The target is LptC, the periplasmic protein of the LPS export ABC transporter, from Betaproteobacteria.

Target sequence: MKKLVWLAALVVLFYGHSRWMLSESRVLPWIEKHEQAVFEQKEGVCNHFTWDTKVSVRANHAKGEWQLDGDKAYMCDYIRAANATVRLLKPQIHTDTELVSLQRSGFPWMSAEVKVQQTTRFELPGRPTLTETGETTYVLRRTVKGMQIAEMTTRSEGNFPR

Starting nanobody, numbered sequentially along the chain: QLQLQESGPGLVKPSETLSLTCTVSGGSVSSDYYIWGWIRQPPGKGLEWIGHIFDGELTDYNPSLENRVTISVDTSKNQFSLKLSSVTAADTAVYYCARKEISPRFGFRGEVRGQGTLVTVSS

A model of the two together, with the target as the first chain:
């Protein structure tokens, strides 16, 4: 009797700790650091993705639609190529991130579905500011390697001049 | 609809300058926030980035080629061009022009590429 009560208490405490580690106060700073690491092309940024990551990107624009669907390897190659070009222009980039929703689920391997609304401002000397807004849904999973992205879906729009 | 078309000589002698022009239709080469570039694919090999130009003046070239490459824009003809000097047989490839759109969130978004033109470097 007492052993079962103690086991139940330990399971509850483990569950509560796992939910806390996927709270807003831990998840939002992690997302912001991840995105900064992508822009700065820090070594090891690809370790932020699970081996079975699925990525979907949709970016609508006045004259077309751009899309990317991929796995971890494809996403990492794309990030490297895209950010190299932008980095050479040496822009100032500012991103405002707001939480839209956070849902945690699963046991014992808890995941968090995090939906954020983001506005990114891109500035080059002597040019109008570009603004791109969008919504990103991350599925984050705590693993032995730490917090990782298992899924990322994003849609965005921008006010790009012709 | 935006279209890119490469043009230039298909045969170039060693030590001479390879010169290609990309004609832009359905859009303007002067549009802000587009990057205009050149890519090549040697026979049996993968794509190799040559370089690109932003706003008619900010260039970025592949370090392996940067001493020999110039990319420029002619806004009056809605064209941009590639000059590669001192060519050798190793420069034989299919050459493509391309446009990339700058994206604050993704670096760039989308690539429009021409159909390509074969340039052979041979005596």

Every structure and binding outcome described here comes from prediction, and none has been measured.

## Step 1: Positions 32 and 108

Asp32Glu + Phe108Asp is predicted to bind more tightly than the starting nanobody and becomes the baseline. In CDR3, Phe108 lies against the target's Tyr78 and Ala82. Aspartate gives up the packing with Tyr78 but keeps the backbone hydrogen bond to it, and adds bonds to the target's Thr85 and Ala82 backbone. The binder's Gly107 also bonds to Thr85.

In CDR1, residue 32 only grazes the target in either form, and the binder's Tyr33 loses its hold on target Arg127 and Pro128. The new hydrogen bonds may outweigh that loss, but the effects of the two mutations cannot be separated.

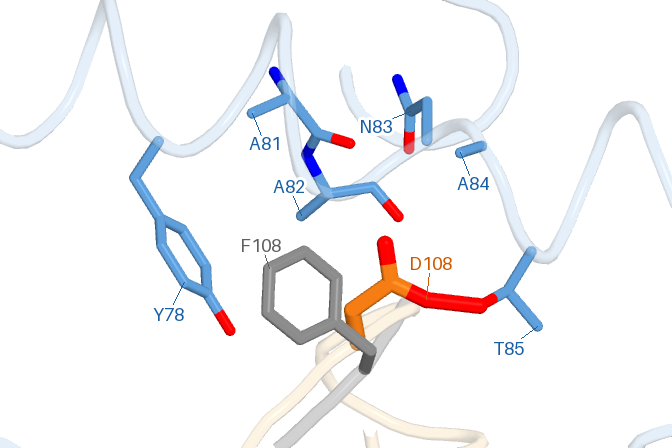
Phe108Asp beside target Tyr78, Ala82 and Thr85, with the old side chain gray, the new one orange and target residues blue. These views use one predicted model apiece and draw its polar contacts as dashes; a bond that most other predictions lack is treated as absent in the text.

## Step 2: Positions 102 and 108

With Ile102Val + Asp108Phe, the nanobody is predicted to bind more weakly, so the baseline stands. Both mutations lie in CDR3. Valine still meets the target's Phe122 and Leu130 but no longer reaches Thr85 or Leu89. The restored phenylalanine rests on target Ala82 and Thr85, while the hydrogen bonds from binder residues 107 and 108 to Thr85 disappear. Either loss could account for the result.

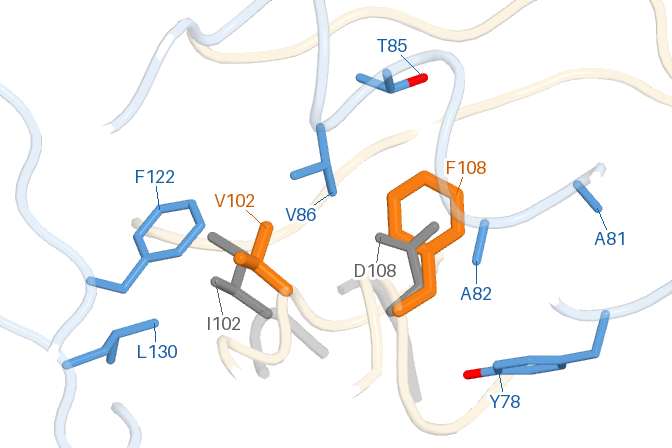
Ile102Val and Asp108Phe among target Tyr78, Ala82, Thr85, Phe122 and Leu130.

## Step 3: Positions 107, 108 and 109

Gly107Glu + Asp108Tyr + Arg109Tyr is predicted to bind more weakly and is set aside. The nanobody shifts on the target, with Glu107 bonding to the backbone of target Asn83 and Ala84 and both tyrosines settling against target Trp66. This arrangement gives up the bonds from residues 107 and 108 to target Thr85, as well as Arg109's salt bridge to target Glu132. The new contacts apparently do not repay the rearrangement.

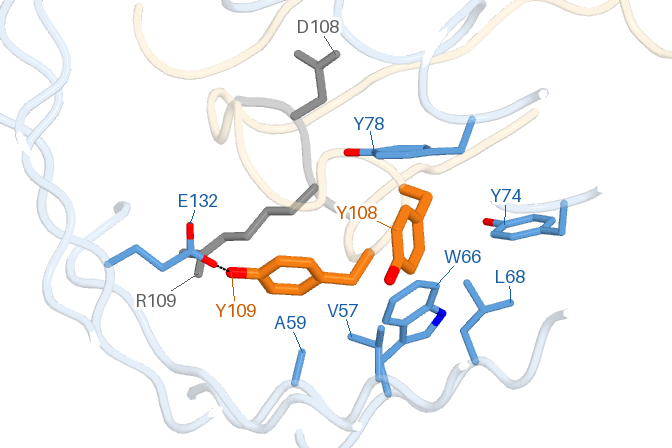
Asp108Tyr and Arg109Tyr near target Trp66, Tyr78 and Glu132, with the old binder laid onto the new pose.

## Step 4: Positions 33, 107 and 108

Tyr33Arg + Gly107Leu + Asp108Phe yields a design predicted to bind more tightly, and all three mutations enter the baseline. Where glycine offers only a backbone hydrogen bond to target Thr85, Leu107 fits against a hydrophobic patch formed by the target's Phe39, Ala82 and Val86. Next to it, Phe108 covers target Tyr78, Ala81 and Ala82. In CDR1, residue 33 trades target Leu130 and Pro161 for Phe160.

Phe108 also appears in the design rejected in step 2, so its value may depend on its neighbors. Together with leucine, it plausibly buries enough nonpolar surface to replace the lost hydrogen bonds, though no single mutation can be credited.

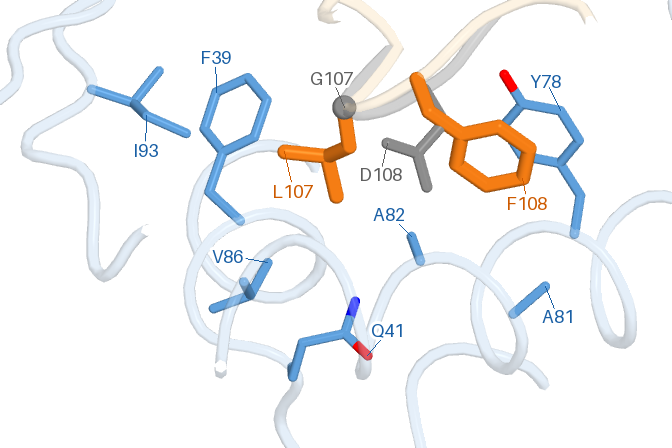
Gly107Leu and Asp108Phe beside target Phe39, Tyr78, Ala81, Ala82 and Val86.

## Step 5: Position 100

The CDR3 mutant Lys100Arg is predicted to bind more tightly and becomes the baseline. Lysine merely brushes the target's Ala81 and Thr85, whereas arginine hydrogen-bonds to the Ala81 backbone and to Thr85. A salt bridge also forms between binder Glu32 and target Arg127. Since the charge is unchanged, the gain probably reflects the guanidinium group's longer reach and its multiple hydrogen-bond donors.

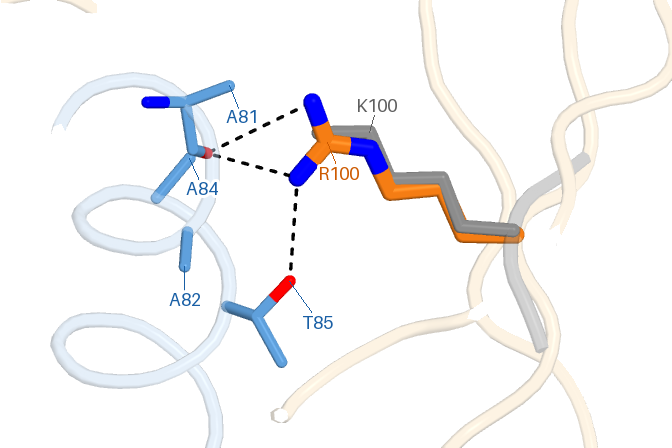
Lys100Arg next to target Ala81 and Thr85.

## Step 6: Position 104

Pro104Phe is predicted to bind far more weakly and is rejected. This CDR3 proline nestles among the target's Thr120, Phe122, Leu130, Thr131, Glu132 and Phe160. The mutant cannot be placed reliably on the target, so its contacts are unknown. Phenylalanine is probably too large for the site, and it also removes proline's constraint on the loop backbone.

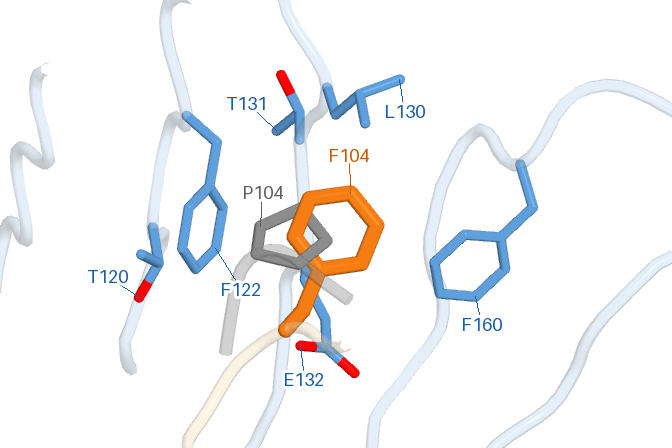
Pro104Phe among target Thr120, Phe122, Leu130, Glu132 and Phe160.

## Step 7: Position 33

Arg33Leu leaves predicted binding about the same, and the baseline keeps arginine. Leucine preserves the packing against target Phe160 and Pro161 but loses contact with Arg162. The salt bridge from binder Glu32 to target Arg127 also goes. Neither that bridge nor the positive charge at position 33 seems to contribute much.

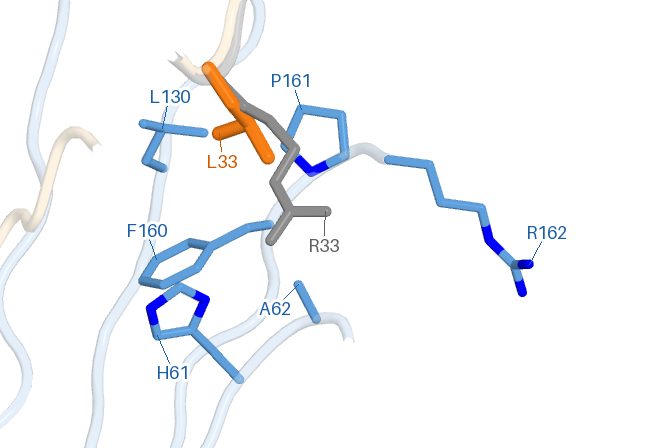
Arg33Leu beside target Phe160, Pro161 and Arg162.

## Step 8: Position 54

A nanobody carrying Phe54Val is predicted to bind far more weakly, so phenylalanine stays. From CDR2, its ring spans the target's helical Leu88 and Leu89 and the loop residues Leu124 and Arg127. Valine reaches only the helical pair, and binder Ile35 also loses contact with target Leu89. Although a few contacts appear elsewhere, this position seems to need a side chain large enough to bridge helix and loop.

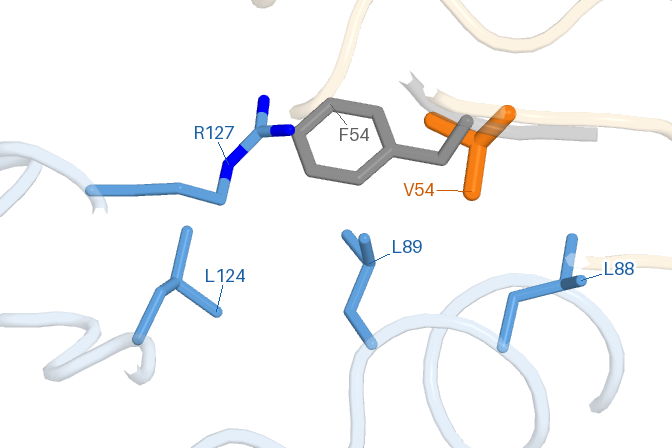
Phe54Val with target Leu88, Leu89, Leu124 and Arg127.

## Step 9: Positions 34 and 110

Tyr34Phe + Gly110Arg is predicted to bind about as tightly as the baseline and is not carried forward. Neither aromatic residue at CDR1 position 34 makes a lasting contact with the target. In CDR3, Gly110 skims target Trp66, and arginine only skims Glu65 and Trp66. Both positions appear peripheral to recognition.

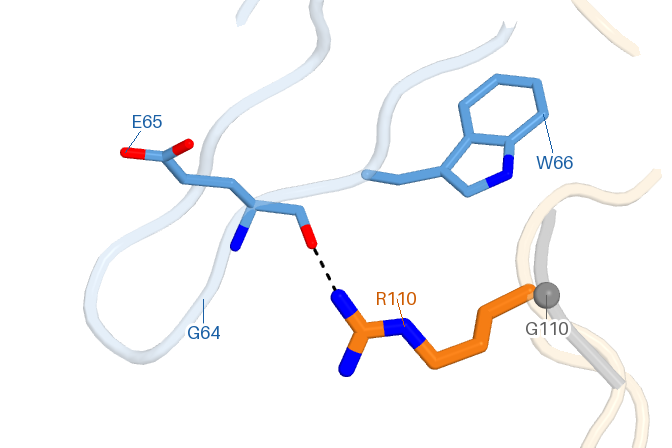
Gly110Arg near target Gly64, Glu65 and Trp66.

## Step 10: Position 105

Arg105His is predicted to bind far more weakly, leaving the baseline unchanged. This CDR3 arginine forms a salt bridge with target Glu35 and hydrogen bonds with target Gln118 and Thr136, while its backbone bonds to target Glu132. No dependable binding geometry emerges for the mutant. Histidine is shorter and mostly neutral, so it presumably cannot sustain this network.

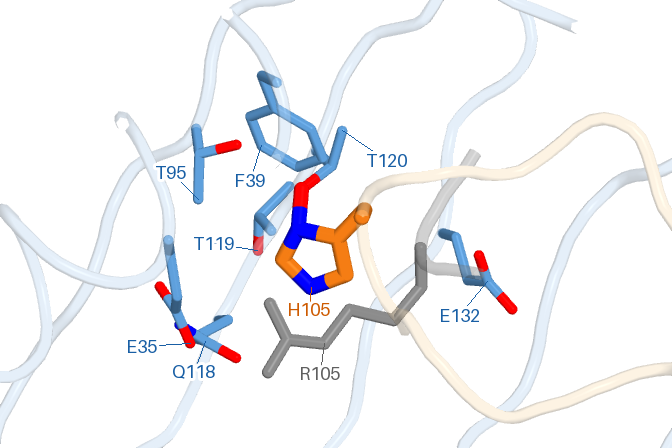
Arg105His among target Glu35, Gln118, Thr120 and Glu132.

## Step 11: Positions 100, 103 and 109

The combination Arg100Glu + Ser103Gly + Arg109Phe is predicted to bind far more weakly and is discarded. Its placement is uncertain, so only the baseline contacts offer clues. Glutamate cannot donate arginine's hydrogen bond to the backbone of target Ala81, and glycine lacks the hydroxyl that bonds to target Glu132. Phenylalanine may also fit differently among the target's His61, Trp66 and Phe160. Any or all of these changes could be responsible.

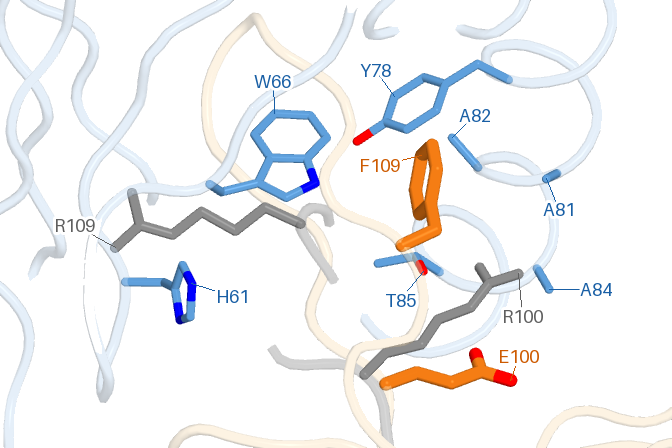
Arg100Glu and Arg109Phe near target His61, Trp66, Ala81 and Thr85, with the variant laid onto the earlier pose.

## Step 12: Position 102

Ile102Val alone makes essentially no difference to predicted binding, and isoleucine is retained. Both side chains lie against the target's Leu89 and Phe122, so the extra carbon seems dispensable. This hints that Asp108Phe is the costly mutation in step 2, although the baseline differs between the two steps.

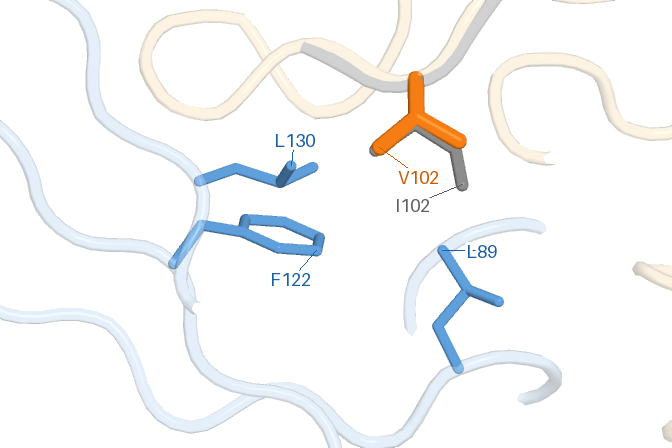
Ile102Val beside target Leu89, Phe122 and Leu130.

## Step 13: Positions 54, 61 and 109

Phe54Leu + Tyr61Trp + Arg109Ser is predicted to bind far more weakly and is dropped. Leu54 keeps target Leu124 but loses Leu88, Leu89 and Arg127. Ser109 stays against target Trp66 and adds a backbone hydrogen bond there, yet no longer reaches the target's His61 or Phe160. The binder's own residue 61 hardly meets the target in either form. Reduced packing at both 54 and 109 is a likely cause, and the loss at 54 echoes step 8.

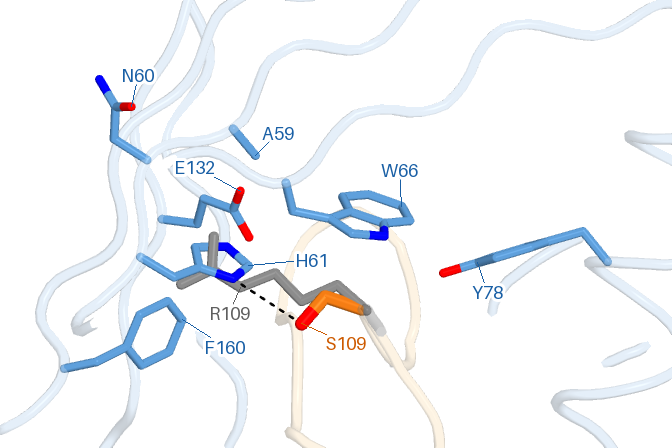
Arg109Ser among target His61, Trp66, Glu132 and Phe160.

## Step 14: Positions 35, 54 and 105

With Ile35Gln + Phe54Tyr + Arg105Gln, the design is predicted to bind far more weakly, and the baseline holds. The variant has no trustworthy pose. In the baseline, CDR1's Ile35 rests on target Thr85, Leu88 and Leu89, a largely nonpolar surface that may suit glutamine poorly. Tyr54 would bring a hydroxyl to the same region, and Gln105 lacks the charge to pair with target Glu35. Their separate shares of the loss are unknown.

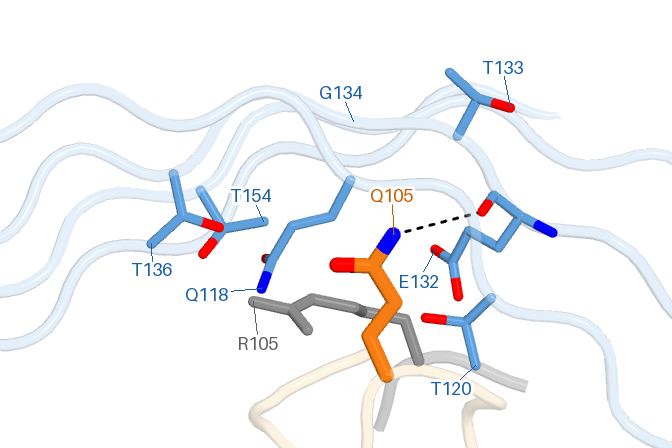
Arg105Gln near target Gln118, Glu132, Thr136 and Thr154.

## Step 15: Positions 103, 107 and 110

Ser103Val + Leu107Thr + Gly110Gln is predicted to bind far more weakly and is not kept. The modelled complex is too uncertain to show new contacts. Valine cannot reproduce serine's hydrogen bond to target Glu132, and threonine offers a shorter, more polar group to the target's Phe39, Ala82 and Val86. These are likelier causes than Gln110, since that position accepts arginine in step 9.

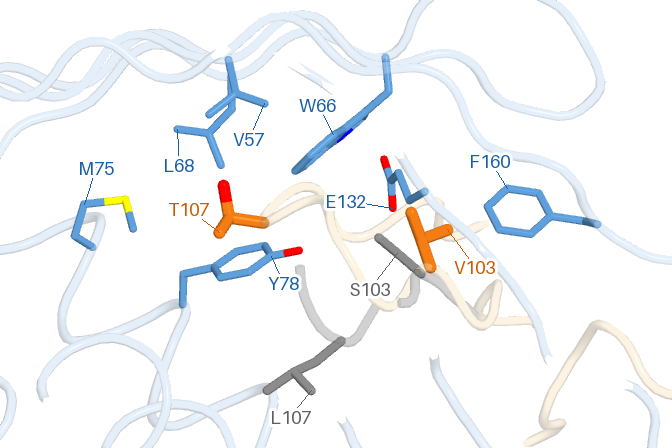
Ser103Val and Leu107Thr near target Trp66, Tyr78, Glu132 and Phe160, with the variant laid onto the earlier pose.

## Step 16: Positions 100 and 104

The pair Arg100Leu + Pro104Ser is predicted to bind far more weakly, so neither mutation is adopted. No convincing pose is found. Leucine cannot make arginine's hydrogen bonds to target Ala81 and Thr85, while serine would present less nonpolar surface to target Phe122, Leu130 and Phe160. Alongside step 6, this is consistent with a need for proline's shape and rigidity, though Leu100 may contribute too.

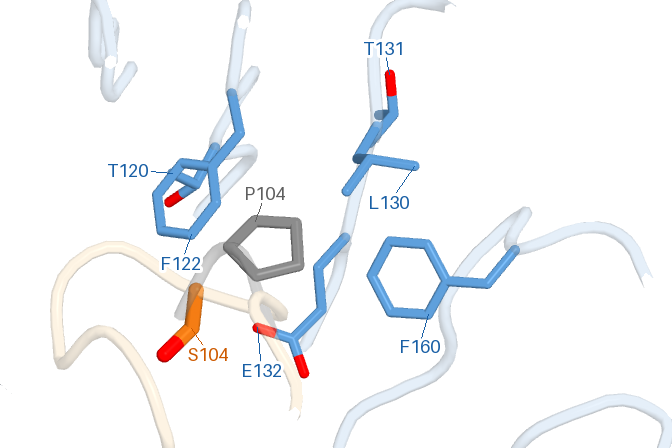
Pro104Ser among target Thr120, Phe122, Leu130 and Phe160.

## Step 17: Positions 105, 106 and 109

Arg105Thr + Phe106Gly + Arg109Ser is predicted to bind far more weakly and is rejected. Three large CDR3 side chains shrink at once, and the nanobody's placement becomes unreliable. Glycine removes the ring that lies against target Val57, Trp66, Tyr78 and Thr154. Threonine and serine are probably too short to replace the arginines, one reaching target Glu35 and the other target His61 and Phe160.

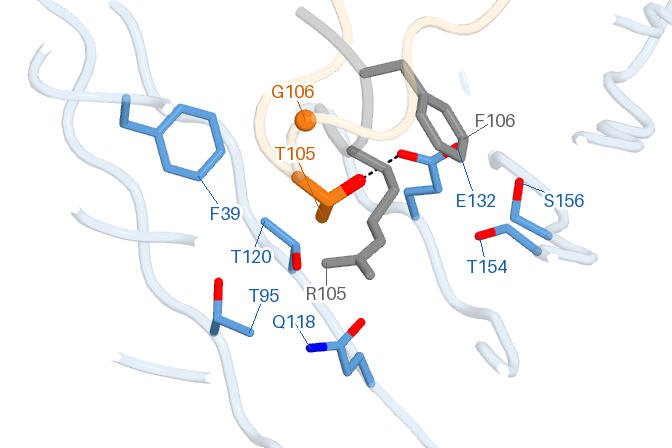
Arg105Thr and Phe106Gly near target Phe39, Gln118, Glu132 and Thr154.

## Step 18: Position 105

The single mutant Arg105Tyr is predicted to bind far more weakly, and arginine remains. Its contacts cannot be modelled with confidence. Tyrosine is long and can form hydrogen bonds, but it is rigid and uncharged. As with histidine, the result suggests that the site formed by target Glu35, Gln118 and Thr136 prefers a positive group on a flexible arm.

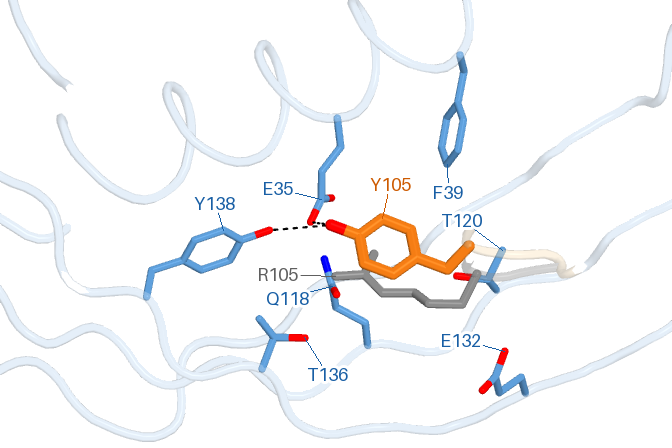
Arg105Tyr among target Glu35, Gln118, Glu132 and Thr136.

## The resulting design

The best design is the baseline established in step 5, which carries Asp32Glu + Tyr33Arg + Lys100Arg + Gly107Leu, with position 108 back at its original phenylalanine. It is predicted to bind far more tightly than the starting nanobody, with moderate confidence in the modelled interface.

Final sequence: QLQLQESGPGLVKPSETLSLTCTVSGGSVSSERYIWGWIRQPPGKGLEWIGHIFDGELTDYNPSLENRVTISVDTSKNQFSLKLSSVTAADTAVYYCARREISPRFLFRGEVRGQGTLVTVSS

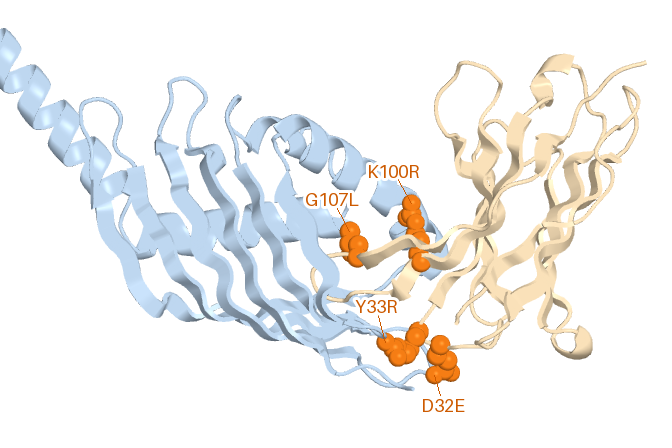
The final complex, with the target pale blue, the binder pale orange and side chains that differ from the start as orange spheres.

## What the target asks of a binder

The predictions favor an interface carried mainly by CDR3, with support from CDR2. Single mutations make the clearest case for four binder residues: compact Pro104 against target Phe122 and Leu130, cationic Arg105 at target Glu35, aromatic Phe54 spanning target Leu88, Leu89 and Leu124, and Arg100 donating hydrogen bonds to target Ala81 and Thr85. Combined mutations lend less direct support to hydrophobic Phe106 and Leu107, the small hydroxyl-bearing Ser103 and the long Arg109.

Elsewhere the binder has some freedom. Position 102 accepts isoleucine or valine, position 33 accepts arginine or leucine, and positions 34 and 110 seem to matter little. The preference at 108 may depend on its neighbors. The predictions argue against adding bulk at 104, shrinking 54, replacing the arginine at 105, or stripping hydrogen-bond donors and large side chains from CDR3.